Student: The target is an aspartyl protease from Oscillatoriophycideae: MIQGEFNNRGELFFEVGLISADGEIVPVMAMLDTGFTGWLAIDNQDADSLGWRNYNYTRDMQTARGEAQFNLYEGKVVIEEEEFTVEVLGGNELVNIILGVLWLRTKRLVVDFPMGVLTLG

The starting antibody Fv is: VH: QVQLVQSGAEVKKPGASVKVSCKAFGYTSTGGPIHWVRQAPGQGLEWVGWINMLIRAQRYAQKFQGRVTMTRDTSISTAYMELSRLRSDDTAVYYCARPDSSYIKGLGSWGQGTMVTVSS VL: DIQMTQSPSSVSASVGDRVTIACQASQYVDTKVNWYQQRPGKAPQLLIYKASNLHSGVPSRFSGSGSGTDFTLTINSLQPEDFATYYCQQYYFGLYTFGGGTKLEIK

A model of the two together, with the target as the first chain:
Amino acid sequence: MIQGEFNNRGELFFEVGLISADGEIVPVMAMLDTGFTGWLAIDNQDADSLGWRNYNYTRDMQTARGEAQFNLYEGKVVIEEEEFTVEVLGGNELVNIILGVLWLRTKRLVVDFPMGVLTLG
Amino acid sequence: QVQLVQSGAEVKKPGASVKVSCKAFGYTSTGGPIHWVRQAPGQGLEWVGWINMLIRAQRYAQKFQGRVTMTRDTSISTAYMELSRLRSDDTAVYYCARPDSSYIKGLGSWGQGTMVTVSS
Amino acid sequence: DIQMTQSPSSVSASVGDRVTIACQASQYVDTKVNWYQQRPGKAPQLLIYKASNLHSGVPSRFSGSGSGTDFTLTINSLQPEDFATYYCQQYYFGLYTFGGGTKLEIK
Repeated sequence: MIQGEFNNRGELFFEVGLISADGEIVPVMAMLDTGFTGWLAIDNQDADSLGWRNYNYTRDMQTARGEAQFNLYEGKVVIEEEEFTVEVLGGNELVNIILGVLWLRTKRLVVDFPMGVLTLG
Repeated sequence: QVQLVQSGAEVKKPGASVKVSCKAFGYTSTGGPIHWVRQAPGQGLEWVGWINMLIRAQRYAQKFQGRVTMTRDTSISTAYMELSRLRSDDTAVYYCARPDSSYIKGLGSWGQGTMVTVSS
Repeated sequence: DIQMTQSPSSVSASVGDRVTIACQASQYVDTKVNWYQQRPGKAPQLLIYKASNLHSGVPSRFSGSGSGTDFTLTINSLQPEDFATYYCQQYYFGLYTFGGGTKLEIK
């Protein structure tokens, strides 16, 4: 179980590790977004810099600004010292690294704004 | 093994901006973040933020949100910290620092510090 | 932000003494605390990482302990080179906060 942080807009942030192709663990703050139906979304330039395998496919996804195309990568994420190999959506000009709802298939999300509690585990 | 070499001392007026550089030398991975820590004369250490040298990720202490911008140029292994709308209480030595490995969060390598003086 | 309250702010001690410095987090930080030594006019040096692990090259007279909110740095048998300022630092949630420092002076 990891503890997260609310930002000033009430968005849900967790520190996770991204594993580069060279095996380096890169700590990042990722936003958990239950409106994203995948594992991880990241900017294309950052996925490329991590050396993640680009499958050379695209996937259309519905966003707040309409449909957008995303590239598909294979990436590695560390949560609580456990590694996960997941499908990653790469987009252009993404502001945040995003964790999607697929993490919630096996991990419990607790969000309690009145008590200031945010956990993923 | 890793040496962090910072730009020279700066004297600025209130309201101006300052940009301090931190260049990494040595045979090492670029995967870990560069941190910025400041120390006002006679005062304790204050964390300003970090910037990742591999991906576009940075994080700032709440106190500096909106006034600090951290950037990097990976082709020359250099990180930058820019602080805007300077005040006299921004007078401090500004250090860059980094972990010795991606698995240890302690800051084992430190630059020599850059004195920034803000005076009217 | 998580506050780190360090005590005492200064301590006078003699060579050979045992000194304990305390640090308290305003909320739970697990074992995510580092300790640093700073000599006058010098950059800080890492002593202890993740509450209790000695950094490479640090003498065994230094030790750290604690978890949750309460942490201690202990120096056994002080040496002349140990007179410096000591800082704790938490890094929970990827935000780093230093304690106010403890100045260790020769008596």

All structures and binding outcomes here are computed predictions, not measurements.

With residues numbered sequentially along each chain, what does R56L + Y103V do in the heavy chain (HC)?

Tutor: It ranks lower than the start, which remains the working design. HC Arg56 forms a salt bridge with target Asp43 and hydrogen bonds with Gln45 and Asp46. HC Tyr103 rests on target Ile25 and hydrogen-bonds to the Gly23 backbone. Leucine and valine lack those polar groups, a plausible cost, but the variant cannot be placed reliably and neither change is tested alone.

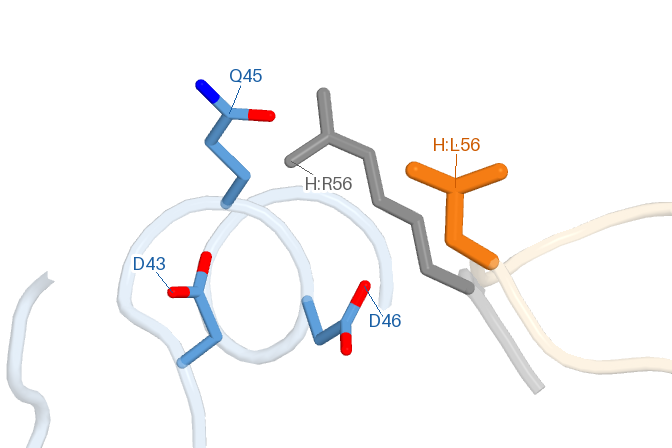
HC R56L, with the old side chain gray, the new one orange, and target Asp43, Gln45 and Asp46 blue. Only one of the repeated predictions is pictured each time, with dashes for its possible hydrogen bonds; some don't hold up in repeat predictions, and the text doesn't count them.

Student: What about HC R59S?

Tutor: It is a poorer predicted binder and is dropped. HC Arg59 pairs with target Glu5 and lies against Met29. Serine is short and uncharged, so it probably does neither, though its modelled position is too uncertain to show that.

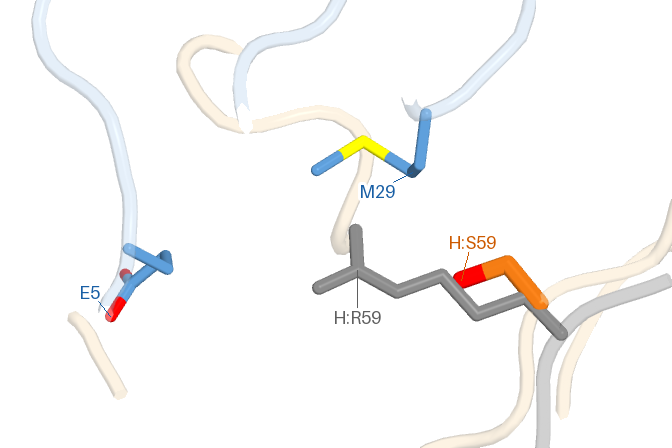
HC R59S beside target Glu5 and Met29.

Student: How does HC A57Q fare?

Tutor: It scores far above the start and becomes the working design. HC Ala57, in CDR-H2, has no consistent contact. Glutamine reaches target Val28 and Met29 and hydrogen-bonds to the Met29 backbone. Its length and amide tip seem to suit this strand, outweighing HC Ile55's lost contact with target Val26.

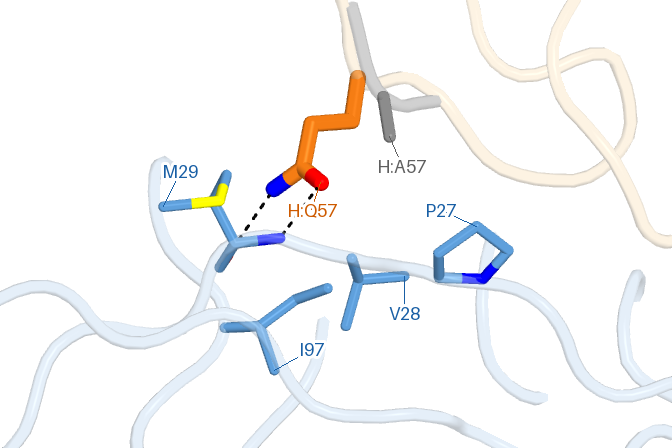
HC A57Q with target Pro27, Val28, Met29 and Ile97.

Student: And HC L54P + I55F, in the same loop?

Tutor: That design ranks far lower, so both changes are discarded. HC Leu54 sits against target Ser49 and Leu50, and HC Ile55 against target Val28, Asp46 and Leu50. Proline may distort the loop, or phenylalanine may crowd the helix, but there is no dependable model of the complex to settle it.

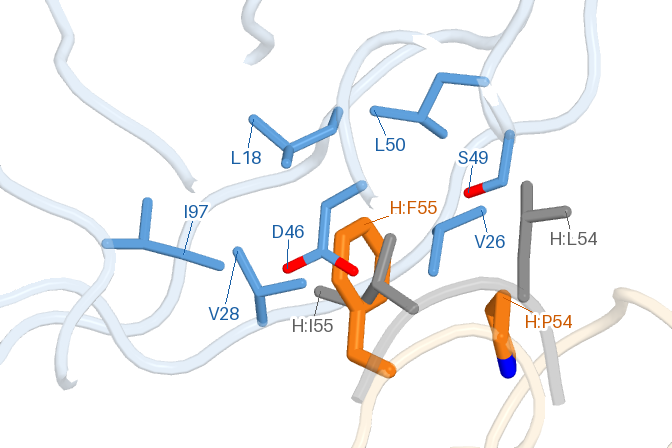
HC L54P + I55F near target Val28, Asp46, Ser49 and Leu50.

Student: In the light chain (LC), what does Y92Q + F93N do?

Tutor: It gives a far better predicted binder, and both changes join the working design. LC Gln92 keeps the tyrosine's hydrogen bond to target Gln3 without its packing. LC Phe93 covers target Gln3, Gly4 and Glu5, whereas asparagine meets only Gly4. Smaller polar residues may suit this polar stretch, but the reduced contacts do not explain the gain, and neither change can take sole credit.

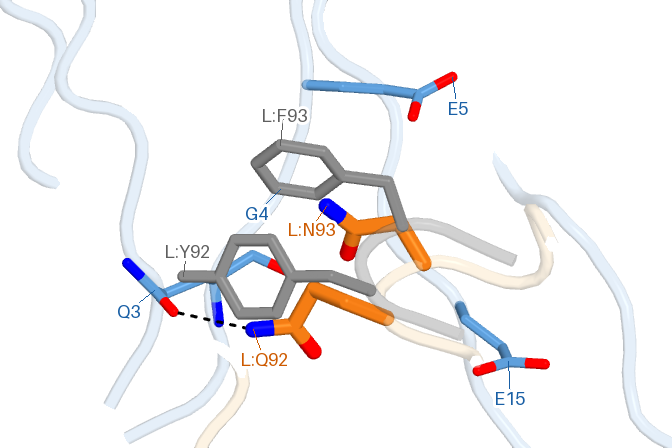
LC Y92Q + F93N with target Gln3, Gly4, Glu5 and Glu15.

Student: What happens with HC S102I, in CDR-H3?

Tutor: It scores far below the working design, so serine stays. HC Ser102 nestles against target Glu24 and Ile25, hydrogen-bonding to Glu24 and the Ile25 backbone. Isoleucine holds none of these contacts, perhaps because it is bulkier and lacks the hydroxyl.

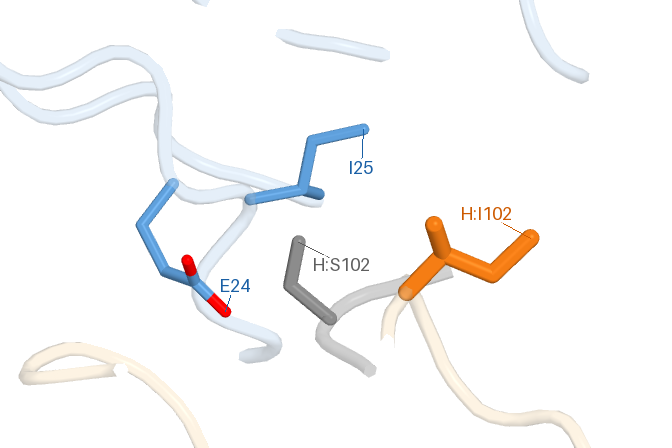
HC S102I beside target Glu24 and Ile25.

Student: And HC G32W, in CDR-H1?

Tutor: By the model it is less likely to bind, and it is set aside. HC Gly32 grazes target Pro27, and tryptophan only brushes Ile25. Meanwhile HC Ser102 loses its packing against target Glu24 and its bond to the Ile25 backbone, suggesting that the large ring disturbs a neighbour while adding little.

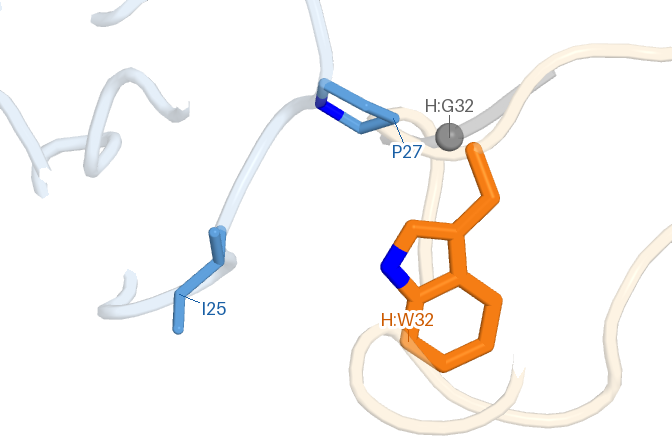
HC G32W with target Ile25 and Pro27.

Student: How does LC Q92N + N93Y compare?

Tutor: It ranks lower and is not kept. LC Asn92 still hydrogen-bonds to target Gln3. LC Tyr93 leans on target Glu5 instead of Gly4, and HC Trp50 picks up target Met29. This fits a preference for a small polar residue at LC 93, although shortening LC 92 could also matter.

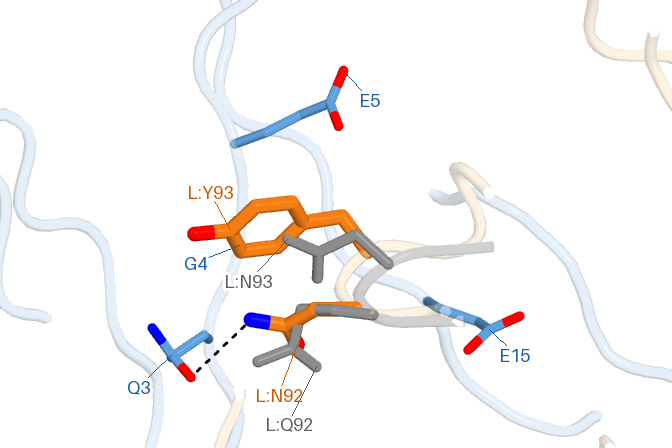
LC Q92N + N93Y near target Gln3, Gly4, Glu5 and Glu15.

Student: What about HC I55R + S102N?

Tutor: The pair scores below the working design, which stands. HC Arg55 gives up target Val28 and Leu50 for salt bridges with Asp43 and Asp46 and a hydrogen bond to the Leu94 backbone. However, HC Arg56 loses its bonds to target Asp43 and Gln45, and HC Leu54 leaves target Ser49. The arginines may be competing for one acidic patch. HC Asn102 bonds to the backbone of target Gly23 and Ile25 but lacks serine's bond to Glu24, so either change could be responsible.

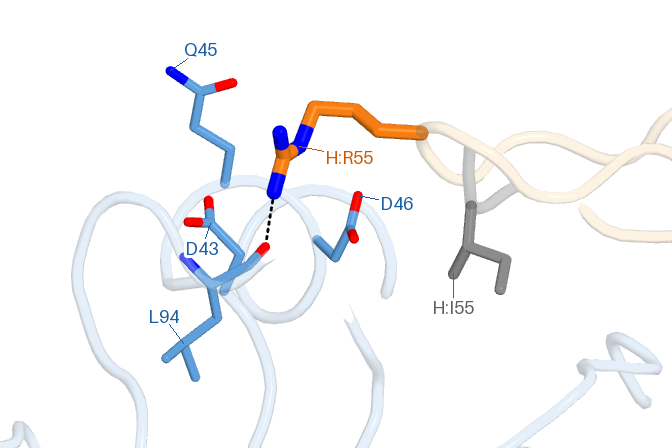
HC I55R, with the old binder overlaid on the new pose, near target Asp43, Gln45, Asp46 and Leu94.

Student: What comes of HC L54S + R56L?

Tutor: A far poorer predicted binder, so neither change is retained. The binder shifts, with HC Ser54 meeting target Val26 instead of Ser49 and Leu50. Where HC Arg56 bridges to target Asp43 and Asp46 and bonds to Gln45, leucine merely skims Asp46. HC Ser102 also loses contacts with target Glu24 and Ile25. Together, the original residues probably anchor the loop on the helix.

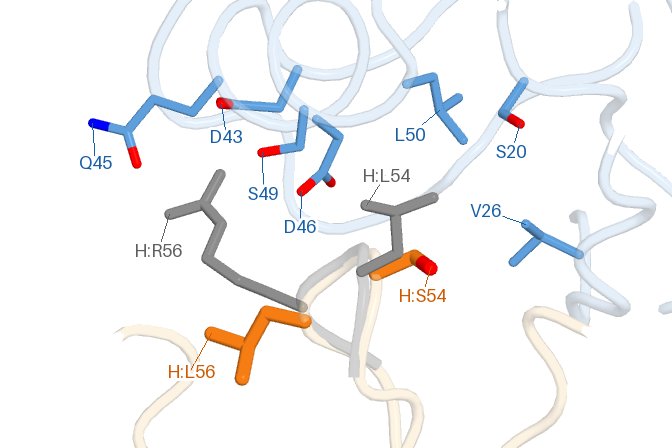
HC L54S + R56L with target Val26, Asp43, Gln45, Asp46, Ser49 and Leu50.

Student: And HC Q58T + S102P?

Tutor: This design ranks far lower and is dropped. Neither residue at HC 58 engages the target consistently. HC Pro102 still touches target Ile25 but loses serine's hydrogen bonds. Proline cannot donate such bonds and restricts the backbone, making it the likelier cause, though an indirect effect of HC Thr58 remains possible.

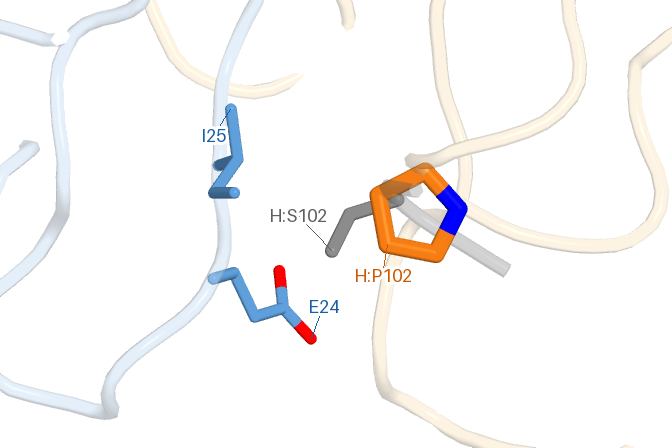
HC S102P beside target Glu24 and Ile25.

Student: Where does HC S29I + R59Q land?

Tutor: Far below the working design, which stays unchanged. HC Ser29 has only a glancing contact with target Glu24, and isoleucine has no stable one. HC Gln59 loses the salt bridge to target Glu5 and scarcely reaches Met29. As with serine there, the missing charge is a plausible cause, though this pair does not isolate it.

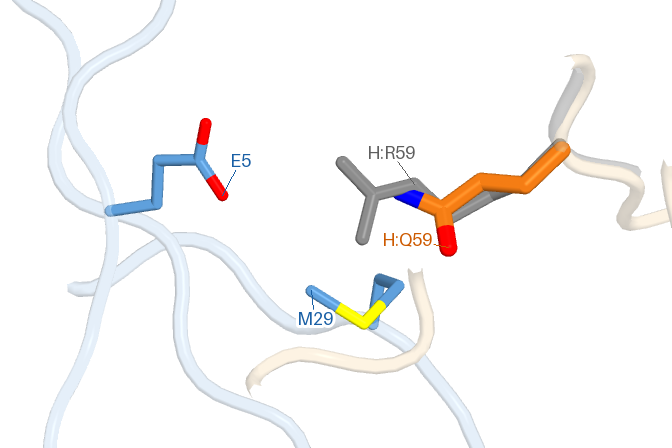
HC R59Q with target Glu5 and Met29.

Student: What about HC R59Q + LC N93L?

Tutor: It is far less likely to bind, by the model, and is discarded. HC Gln59 holds neither target Glu5 nor Met29. LC Leu93 lies against target Glu5 instead of Gly4, so that acid loses a positive partner and gains a greasy neighbour, probably a poor exchange. Farther away, HC Pro33 leaves target Pro27, and HC Ser102 loses some contacts.

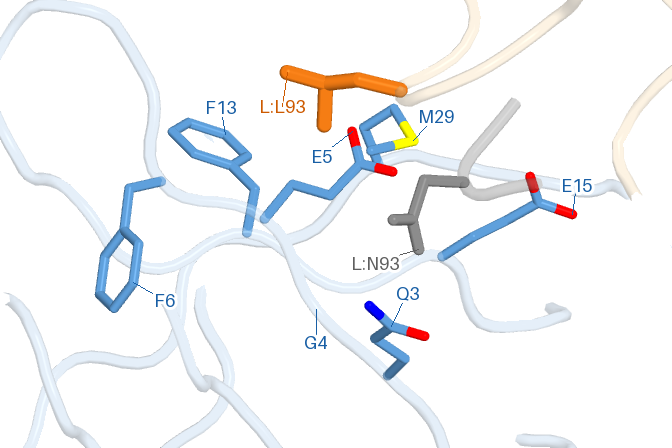
LC N93L among target residues including Gln3, Gly4, Glu5 and Met29.

Student: How does HC S102K + LC L95H do?

Tutor: It ranks lower and is not carried forward. HC Lys102 rests on target Ile25 without serine's hydrogen bonds, and forms no salt bridge with nearby Glu24. LC His95 loses leucine's faint contact with target Glu5. The lost bonds may matter most, but the changes are not separated.

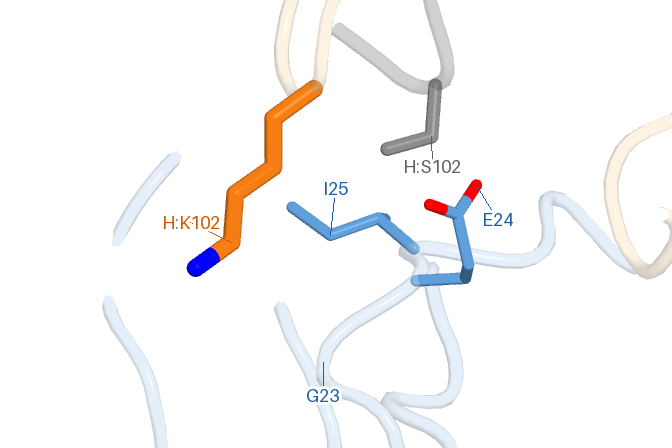
HC S102K near target Gly23, Glu24 and Ile25.

Student: And HC I55V + K105Y?

Tutor: It is a better predicted binder and becomes the working design. HC Val55 keeps target Asp46 and Leu50 while letting go of Val28. HC Tyr105 trades lysine's salt bridge with target Glu15 for packing against Glu15 and Pro27. HC Ile104 gains target Ile25 as HC Ser102 withdraws from it, and LC Asn93 adds a hydrogen bond to the target Gln3 backbone. Broader packing across these strands may explain the gain, but the credit belongs to the pair.

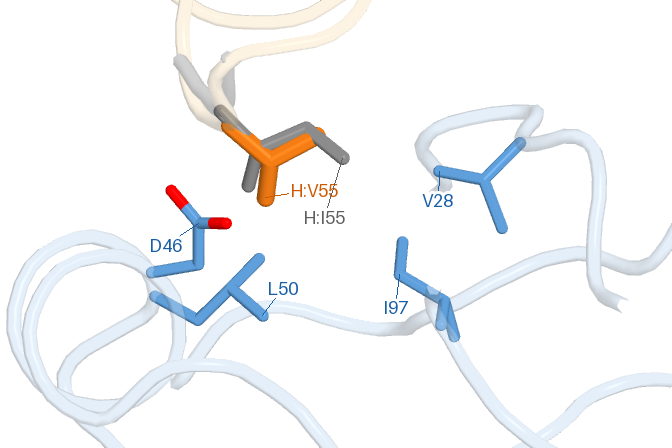
HC I55V with target Val28, Asp46, Leu50 and Ile97.

Student: Which design ranks highest overall?

Tutor: The one carrying HC I55V + A57Q + K105Y and LC Y92Q + F93N. It scores far above the start, with a confidently predicted interface. Its sequence is: VH: QVQLVQSGAEVKKPGASVKVSCKAFGYTSTGGPIHWVRQAPGQGLEWVGWINMLVRQQRYAQKFQGRVTMTRDTSISTAYMELSRLRSDDTAVYYCARPDSSYIYGLGSWGQGTMVTVSS VL: DIQMTQSPSSVSASVGDRVTIACQASQYVDTKVNWYQQRPGKAPQLLIYKASNLHSGVPSRFSGSGSGTDFTLTINSLQPEDFATYYCQQYQNGLYTFGGGTKLEIK

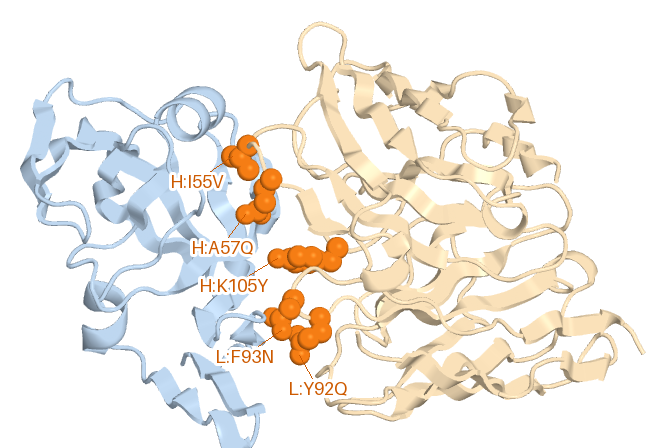
The whole final complex, with the target pale blue, the binder pale orange, and side chains that differ from the start as orange spheres.

Student: What does this target want from a binder?

Tutor: The predictions favor a CDR-H2 that combines charge with moderate hydrophobic bulk. That means arginine at HC 56 for target Asp43 and Asp46, arginine at HC 59 for target Glu5, and glutamine at HC 57 to reach the target Met29 backbone. Leucine at HC 54 and valine or isoleucine at HC 55 cover the helix around target Leu50. Within this loop, only HC 57 and 59 are tested by single changes.

Elsewhere, the predictions favor HC Ile104 and Tyr105 against target Ile25 and Pro27, and the amides LC Gln92 and Asn93 beside target Gln3 and Gly4. The best design also has salt bridges from HC Arg98 to target Glu24 and from LC Lys50 to target Glu81, both untested. Serine is preferred at HC 102, since every design replacing it ranks lower, although it is no longer a main contact in the best design.

The predictions argue against removing either CDR-H2 arginine or putting tryptophan at HC 32. On the weaker evidence of paired changes, they also argue against proline at HC 54, phenylalanine or arginine at HC 55, and aromatic or greasy side chains at LC 93.